Design review of a minibinder against a WG repeat-containing protein

The target is a WG repeat-containing protein from Bacteroidota.

Target sequence: MIRFSLLFLLAFLACQSNIAQNAPEPLVLQEDPASGQYGYADATGKVQIAAGKYAYCMTDTFRTHAIVRLRTQPKWVVIDRQERVLYEVFPYDNGPDYPSEGLFRIMVDGKIGYADGETFEIVIQPQFGCAYPFEGGQARVSYDCQSVQDGEYTSWESASWQYVDRQGVVK

Starting binder sequence: RNLGRNPENETFTERAARELLEELNEAVASGRVSEAEGLRIRREIKDYPWKGREMTEEDKERILARIRSR

This is the structural model for those sequences.
């Protein structure tokens, strides 16, 4: 009887077991019931990010990235698992911008770009002065715009509106 | 602040979430809703657009009543 199939089975299993698994175990949102503030805990319930360290924790399951509100500045940011701030999330209605057609607006150094709502990868590098959410496969943008007071609200004005597609091509 | 969005194209869920957040913000600022309870209600509201969860008329009215009962 030939045992070649057993060696292939063992090699196959060894190959599968050697596939690198570099994703950390997710953290889950954990409330402090006394304050109503949130942090993050691991699957065993051990606190990894203390409740109240951030003014708000938007992300429920912190896999690789989370949206949080800083306590020392009125900003929504994306953090990684080392709590490094990667970029600011564009503010909408006192909260973080949310995805439209899978992309949400981000800010770096006062410029607006777009990130993927599932992976948090930057899809369109921050470069615009003004940028609307995606609609119909594109977004209305401007490099050269101003924020102006409109009663109690701020609006955008520009003489040179353009459109960007999902690949970052401006037309 | 609704900068950079067109409210005429909002879905029911998006509009309802915005309206509830406006009411909640006022209730927390006036002290009718505690800051701790405000954070809990805000999370429930904001999870709808971020999670693609549809809000029904009944959901909106339930959350609104919770804001106003405090």
């Amino acid at each position: 009887m030939i045992r070649f199939s057993l060696l292939f089975l063992l090699a196959f299993l060894a190959c599968q077991s050697n596939i690198a698994q570099n994703a950390p175990e997710p953290l889950v949102l954990q409330e402090d019931p006394a304050s109503g503030q949130y942090g993050y805990a691991d699957a065993t319930g051990k606190v990894q990010i203390a409740a109240g360290k951030y003014a708000y924790c938007m992300t429920d399951t912190f896999r690789t990235h989370a949206i949080v509100r800083l306590r020392t500045q009125p900003k929504w940011v994306v953090i990684d698992r080392q709590e490094r701030v990667l970029y600011e999330v564009f503010p909408y209605d006192n909260g973080p911008d949310y995805p439209s057609e899978g992309l949400f607006r981000i800010m770096v150094d006062g410029k607006i770009g777009y990130a993927d709502g599932e992976t948090f990868e930057i899809v369109i590098q921050p470069q615009f002065g003004c940028a609307y959410p995606f609609e119909g496969g594109q977004a209305r943008v401007s490099y050269d715009c101003q924020s102006v007071q409109d009663g109690e609200y701020t609006s955008w004005e520009s003489a040179s509106w353009q459109y960007v597609d999902r690949q970052g091509v401006v037309k | 602040r609704n900068l950079g969005r067109n409210p005429e194209n909002e879905t029911f869920t998006e509009r309802a979430a915005r309206e509830l957040l406006e009411e909640l913000n006022e209730a927390v600022a006036s002290g009718r809703v505690s800051e701790a309870e405000g954070l809990r209600i805000r999370r429930e509201i904001k999870d709808y657009p971020w999670k693609g969860r549809e809000m029904t008329e009944e959901d909106k009215e339930r959350i609104l009543a919770r804001i106003r009962s405090r």

All structures and outcomes described here were computed, and none was measured in an experiment.

Mutating the binder's arginine 43 to glutamine probably made no difference to predicted binding. In the second helix, Arg43 had rested against the target's Leu29 and Tyr38, hydrogen bonded to the backbone from Tyr56 to Met58, and formed a salt bridge with Asp60. Glutamine held on only to Met58. Small gains elsewhere may have compensated, and the starting sequence remained the working design.

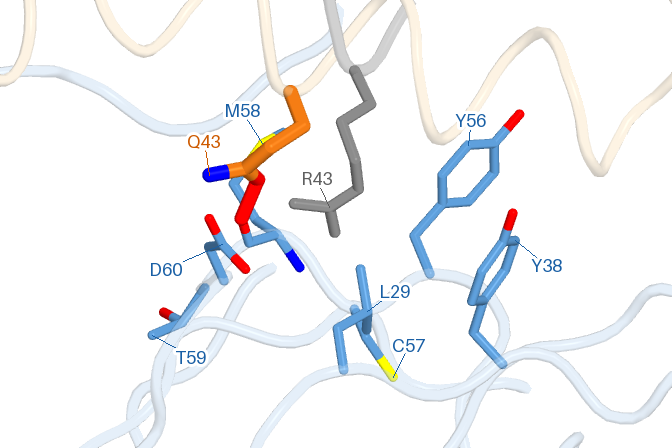
Arginine 43 to glutamine near the target's Met58 and Asp60, with the old side chain gray, the new one orange and target residues blue. Each close-up shows one of several predicted models, with close polar atoms joined by dashes; the discussion ignores those that don't recur across predictions.

When arginine 18 to lysine and arginine 43 to phenylalanine were introduced together, the model gave looser binding. The variant could not be placed reliably on the target. Arg18 had only grazed the target's Asp93, so replacing the well-connected Arg43 with a bulky nonpolar ring was the likelier cause, though neither mutation was tested alone.

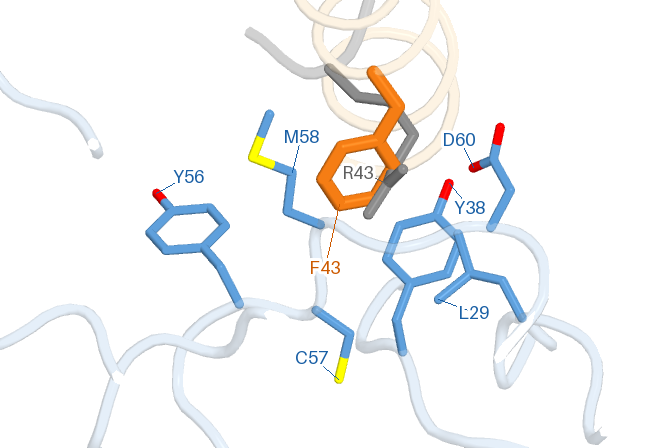
Arginine 43 to phenylalanine, with the target's Leu29, Tyr38 and Asp60.

With arginine 5 to isoleucine and alanine 36 to asparagine, predicted affinity decreased, and again no dependable bound structure emerged. Ala36 had been peripheral, whereas Arg5, in the binder's N-terminal loop, had paired with the target's Asp97 and hydrogen bonded to Tyr98 and Ser100. An isoleucine side chain can do neither, which may explain the result, but the mutations were not separated.

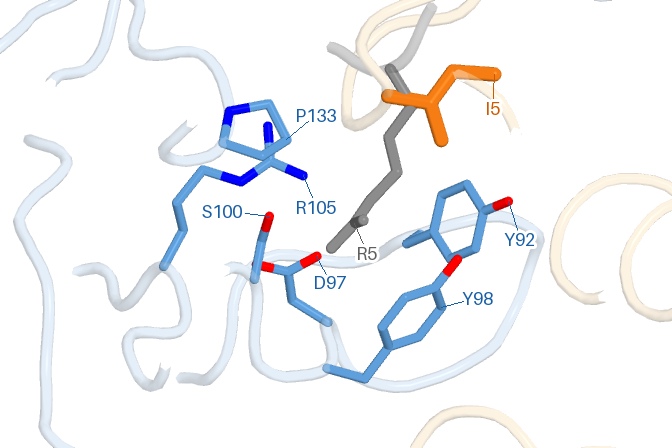
Arginine 5 to isoleucine, with the target's Asp97, Tyr98 and Ser100.

The binder bearing leucine 39 to glutamine performed like the working design in the predictions. Leu39, in the second helix, had lain against the target's Gln37 and Tyr56, while glutamine just brushed that surface. The leucine's packing apparently contributed little, and the mutation was not kept.

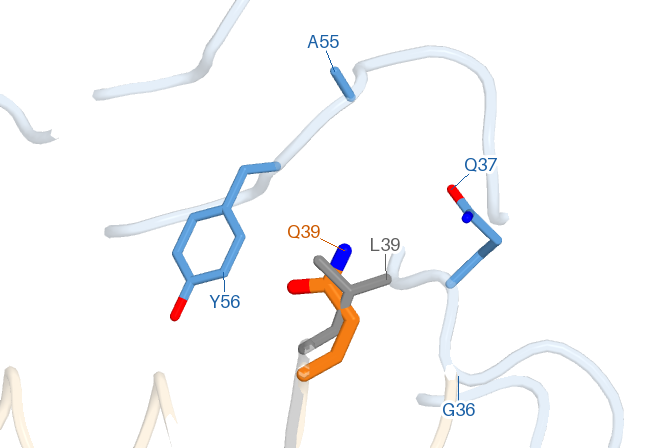
Leucine 39 to glutamine, with the target's Gln37 and Tyr56.

Lysine 46 to phenylalanine greatly improved predicted binding. Lys46 had reached only the target's Met58 from the second helix, but the ring settled among Tyr56, Met58, Trp76 and Gly95. This largely aromatic, nonpolar patch probably suited a flat hydrophobic group much better than a flexible, charged one. The variant became the working design.

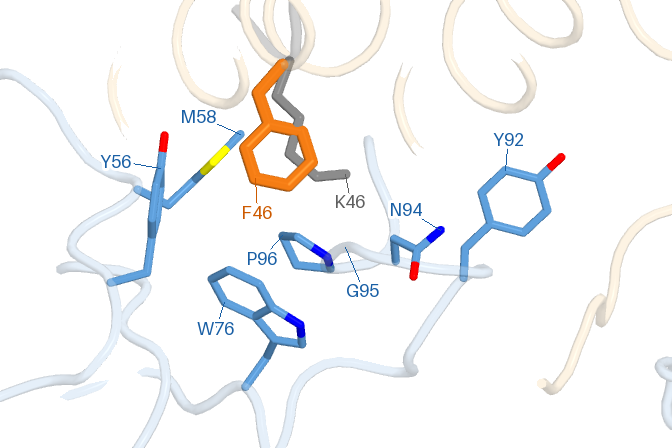
Lysine 46 to phenylalanine, with the target's Tyr56, Met58, Trp76 and Gly95.

Introducing arginine 5 to glutamine left modelled binding steady. Glutamine packed against and hydrogen bonded to the target's Tyr92, giving up the salt bridge to Asp97 and the bonds to Tyr98 and Ser100. It also removed a positive charge from beside the target's Arg105, which may have offset those losses. Arg5 stayed.

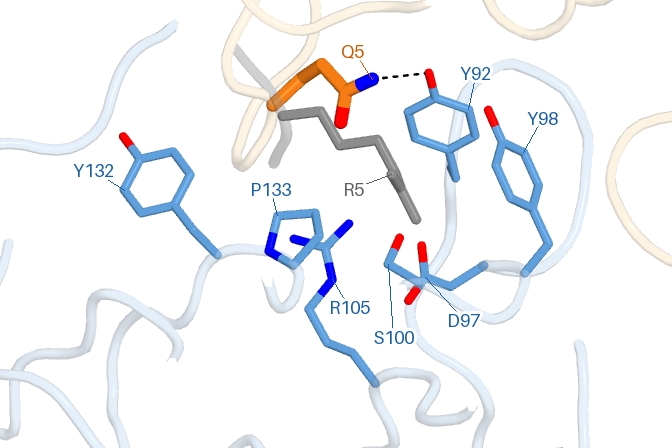
Arginine 5 to glutamine, with the target's Tyr92, Asp97 and Arg105.

The variant combining glycine 4 to tryptophan with proline 49 to leucine showed increased predicted affinity. Gly4 had offered a backbone hydrogen bond to the target's Arg105, whereas tryptophan laid its ring against Phe90 and Trp156. The binder's Arg1 and Leu3 also gained backbone pairing with the target's Glu152 and Thr154. Leu49 touched the target's Tyr98 as proline had, though leucine generally suits a helix better. Either mutation could have helped, and both entered the working design.

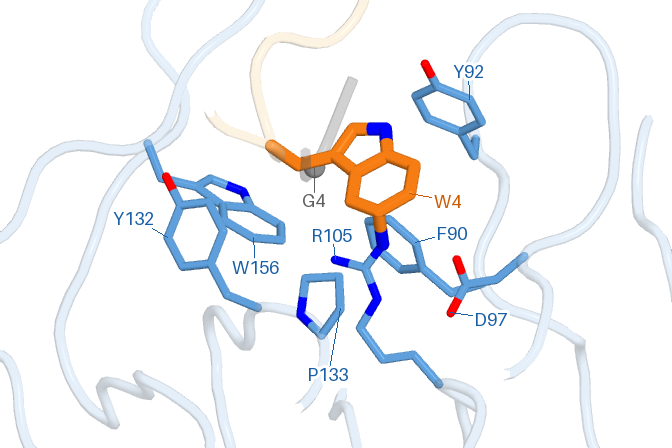
Glycine 4 to tryptophan, with the target's Phe90, Arg105 and Trp156.

The binder carrying asparagine 2 to glutamine matched the working design in the model. Asn2 had only skimmed the target's Tyr92, Asp93 and Thr154. The longer amide reached the backbone of Asp93, but a hydrogen bond at the edge of an interface competes with water and may be worth little. It was not adopted.

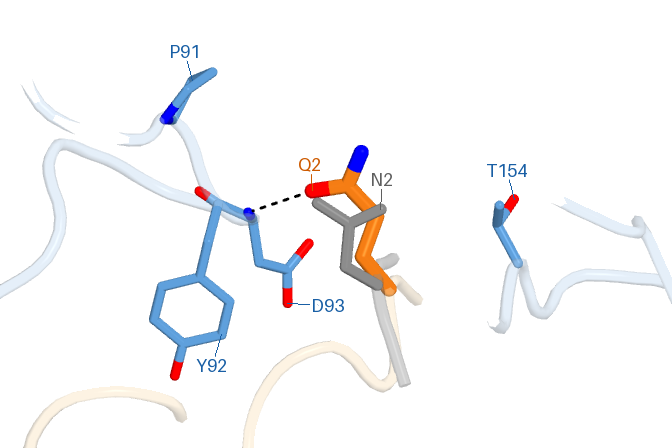
Asparagine 2 to glutamine, with the target's Tyr92, Asp93 and Thr154.

Together, arginine 1 to leucine and tryptophan 50 to leucine probably impaired binding, according to the model. Leu1 lost the backbone pairing that Arg1 had made with the target's Glu152 and Thr154. Trp50, in the second helix, had filled a pocket formed by the target's Ile67, Tyr98, Pro99, Phe104, Gly117 and Phe120, while the smaller leucine reached only Met58, Pro96 and Tyr98. Both losses were plausible causes.

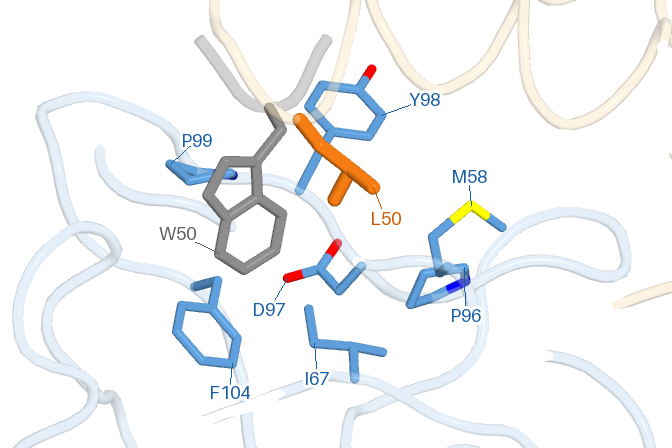
Tryptophan 50 to leucine, with the target's Ile67, Tyr98 and Phe104.

With leucine 49 to phenylalanine, the model gave much looser binding. Both side chains leaned on the target's Tyr98, but the binder's Glu14 lost its hold on that tyrosine, and its Arg43 lost the salt bridge to the target's Asp60. The larger ring may have shifted the binder, although these contacts did not fully explain so large a drop.

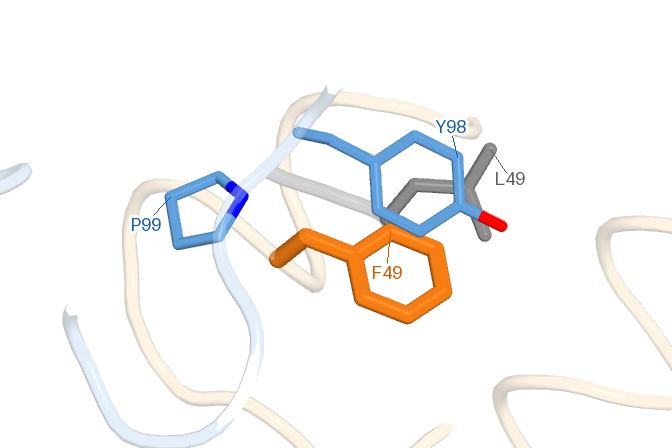
Leucine 49 to phenylalanine, with the target's Tyr98 and Pro99.

The asparagine 2 to serine variant's predicted affinity was maintained. In place of asparagine's glancing contacts, serine hydrogen bonded to the target's Asp93 through its own backbone. The side chain seemed to matter little here, and Asn2 stayed.

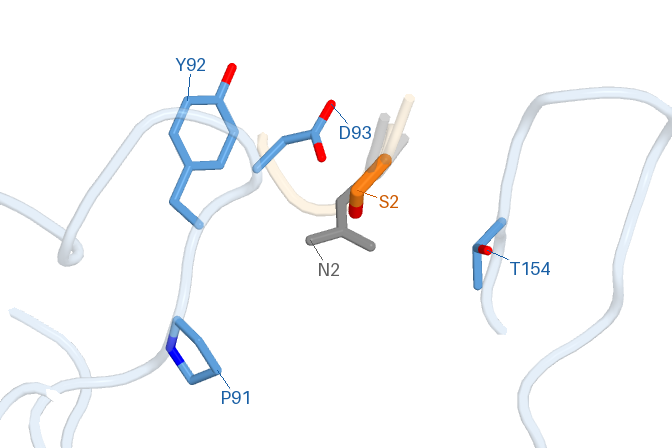
Asparagine 2 to serine, with the target's Tyr92 and Asp93.

The binder bearing asparagine 2 to glutamine and asparagine 25 to aspartate was predicted to perform like the working design. Gln2 again reached the backbone of the target's Asp93. Position 25, in the first helix, hardly met the target's Asn94 with either side chain, so the new charge presumably had little to act on. Neither mutation was kept.

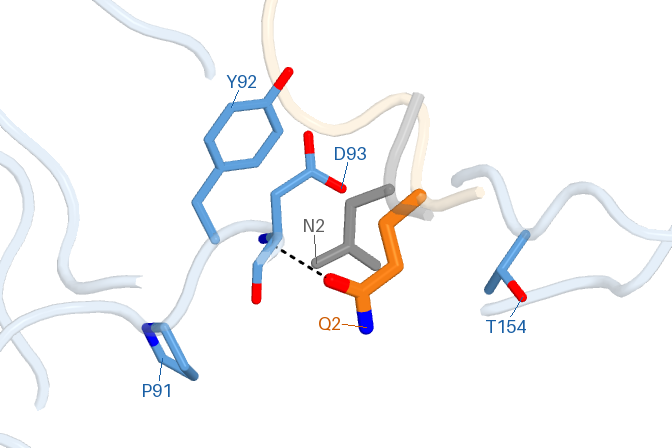
Asparagine 2 to glutamine, with the target's Asp93 and Thr154.

Arginine 5 to leucine probably weakened binding in the model. Arginine's salt bridge to the target's Asp97 and its packing against Tyr98 and Pro133 gave way to nonpolar contact with Tyr92 alone. Since glutamine had been tolerated, albeit in an earlier working design, the site seemed to need hydrogen bonding more than a positive charge.

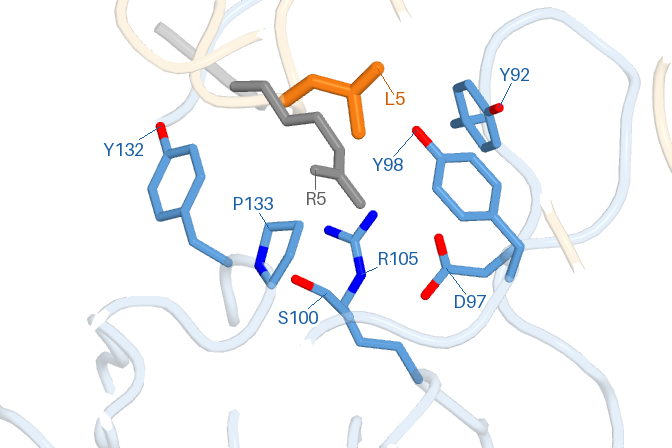
Arginine 5 to leucine, with the target's Tyr92, Asp97 and Tyr98.

When arginine 42 to glutamine was introduced along with leucine 49 to phenylalanine, predicted binding held steady. Position 42 moved from the target's Met58 to Tyr56, and Phe49 still rested on Tyr98. This time the binder's Glu14 and Arg43 kept their partners. Gln42 thus appeared to offset the cost of Phe49, perhaps by letting the helix settle differently, but the pair offered no gain and was dropped.

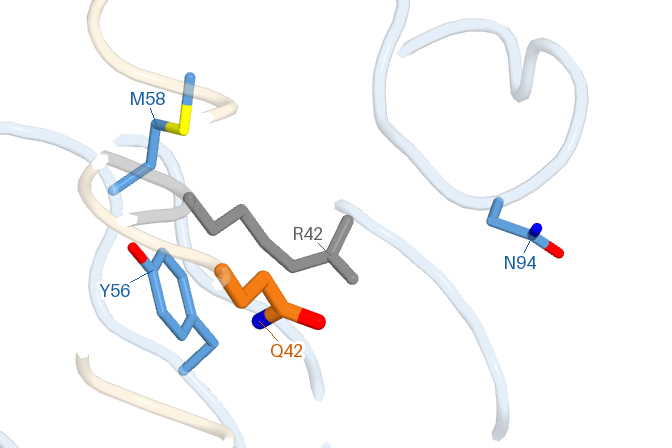
Arginine 42 to glutamine, with the target's Tyr56 and Met58.

The tryptophan 50 to lysine variant's computed affinity decreased. Lysine abandoned the pocket around the target's Ile67 and Phe104, forming a salt bridge with Asp60 and a hydrogen bond to the backbone of Met58. These polar contacts apparently could not replace a buried aromatic ring.

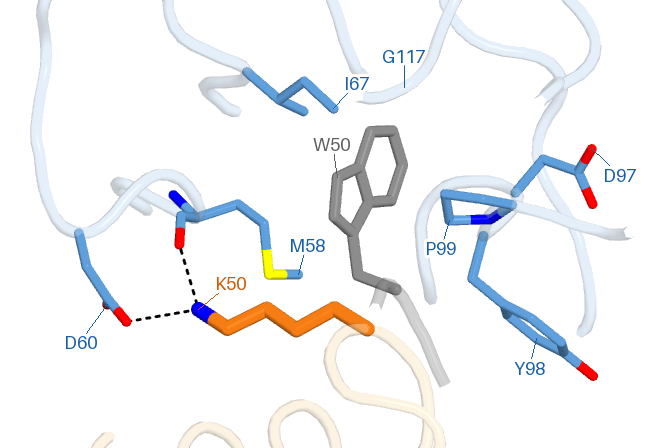
Tryptophan 50 to lysine, with the target's Met58, Asp60 and Ile67.

The binder bearing leucine 3 to valine and alanine 36 to phenylalanine underperformed the working design in the predictions. Val3 kept the backbone pairing with the target's Thr154 but traded leucine's packing on Tyr153 for Ser155. Phe36, like alanine, scarcely reached the target. These modest changes did not show which mutation was responsible.

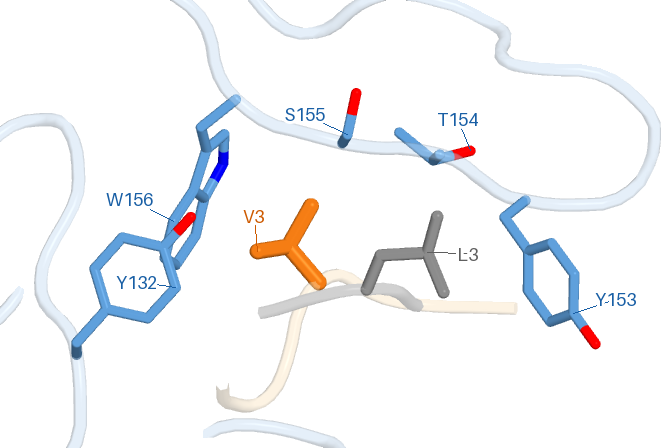
Leucine 3 to valine, with the target's Tyr153, Thr154 and Ser155.

Arginine 43 to lysine with tryptophan 50 to tyrosine probably made no difference to modelled binding. Lys43 preserved the salt bridge to the target's Asp60 and the packing on Leu29. Tyr50 no longer reached the target's Ile67 or Phe104, but it stayed against Tyr98 and Pro99 and hydrogen bonded to the backbone of Pro96. Retaining the charge and the aromatic ring seemed sufficient, though the working design was left unchanged.

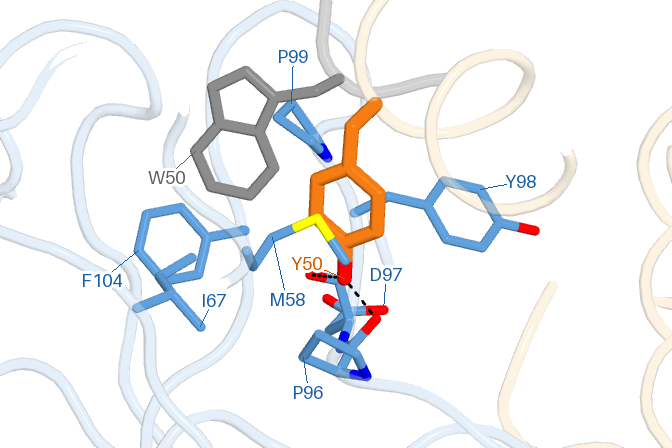
Tryptophan 50 to tyrosine, with the target's Pro96, Tyr98 and Pro99.

Introducing leucine 39 to lysine gave tighter predicted binding. Leucine had touched only the target's Tyr56, whereas lysine lay against both Tyr38 and Tyr56 and hydrogen bonded to the latter through its own backbone. No salt bridge appeared, so the benefit may have come from a long side chain spanning the tyrosines, which glutamine had not done. This variant became the working design.

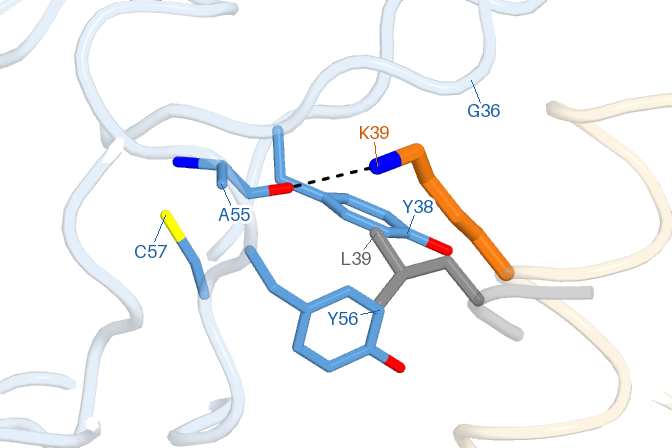
Leucine 39 to lysine, with the target's Tyr38 and Tyr56.

That design was the best overall, with a confidently modelled interface and far better predicted binding than the start. It carried glycine 4 to tryptophan, leucine 39 to lysine, lysine 46 to phenylalanine and proline 49 to leucine.

Final binder sequence: RNLWRNPENETFTERAARELLEELNEAVASGRVSEAEGKRIRREIFDYLWKGREMTEEDKERILARIRSR

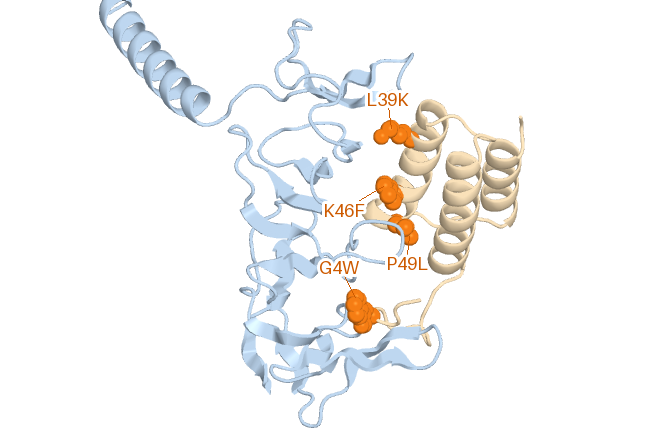
The whole final complex, with the target pale blue, the binder pale orange and the side chains that differ from the start as orange spheres.

Overall, the predictions favored aromatic anchors on the target's nonpolar patches. The clearest was the binder's Phe46 against the target's Tyr56, Met58 and Trp76. Binder position 50 suited tryptophan in the pocket by the target's Ile67 and Phe104, with tyrosine tolerated alongside Lys43. Trp4, against the target's Phe90 and Trp156, was favored together with Leu49, next to backbone pairing between the binder's N-terminus and the target's Glu152 and Thr154.

Around those anchors, the model preferred lysine at binder position 39, along the target's tyrosines, and accepted arginine or glutamine at 5 and arginine, lysine or glutamine at 43. Binder position 2 accepted each polar residue tried. The predictions argued against aliphatic residues at 5, lysine at 50, and phenylalanine at 49 unless Gln42 accompanied it. Phenylalanine at 43 or 36, leucine at 1 or 50, and valine at 3 also warranted caution, although each appeared only in a double mutant.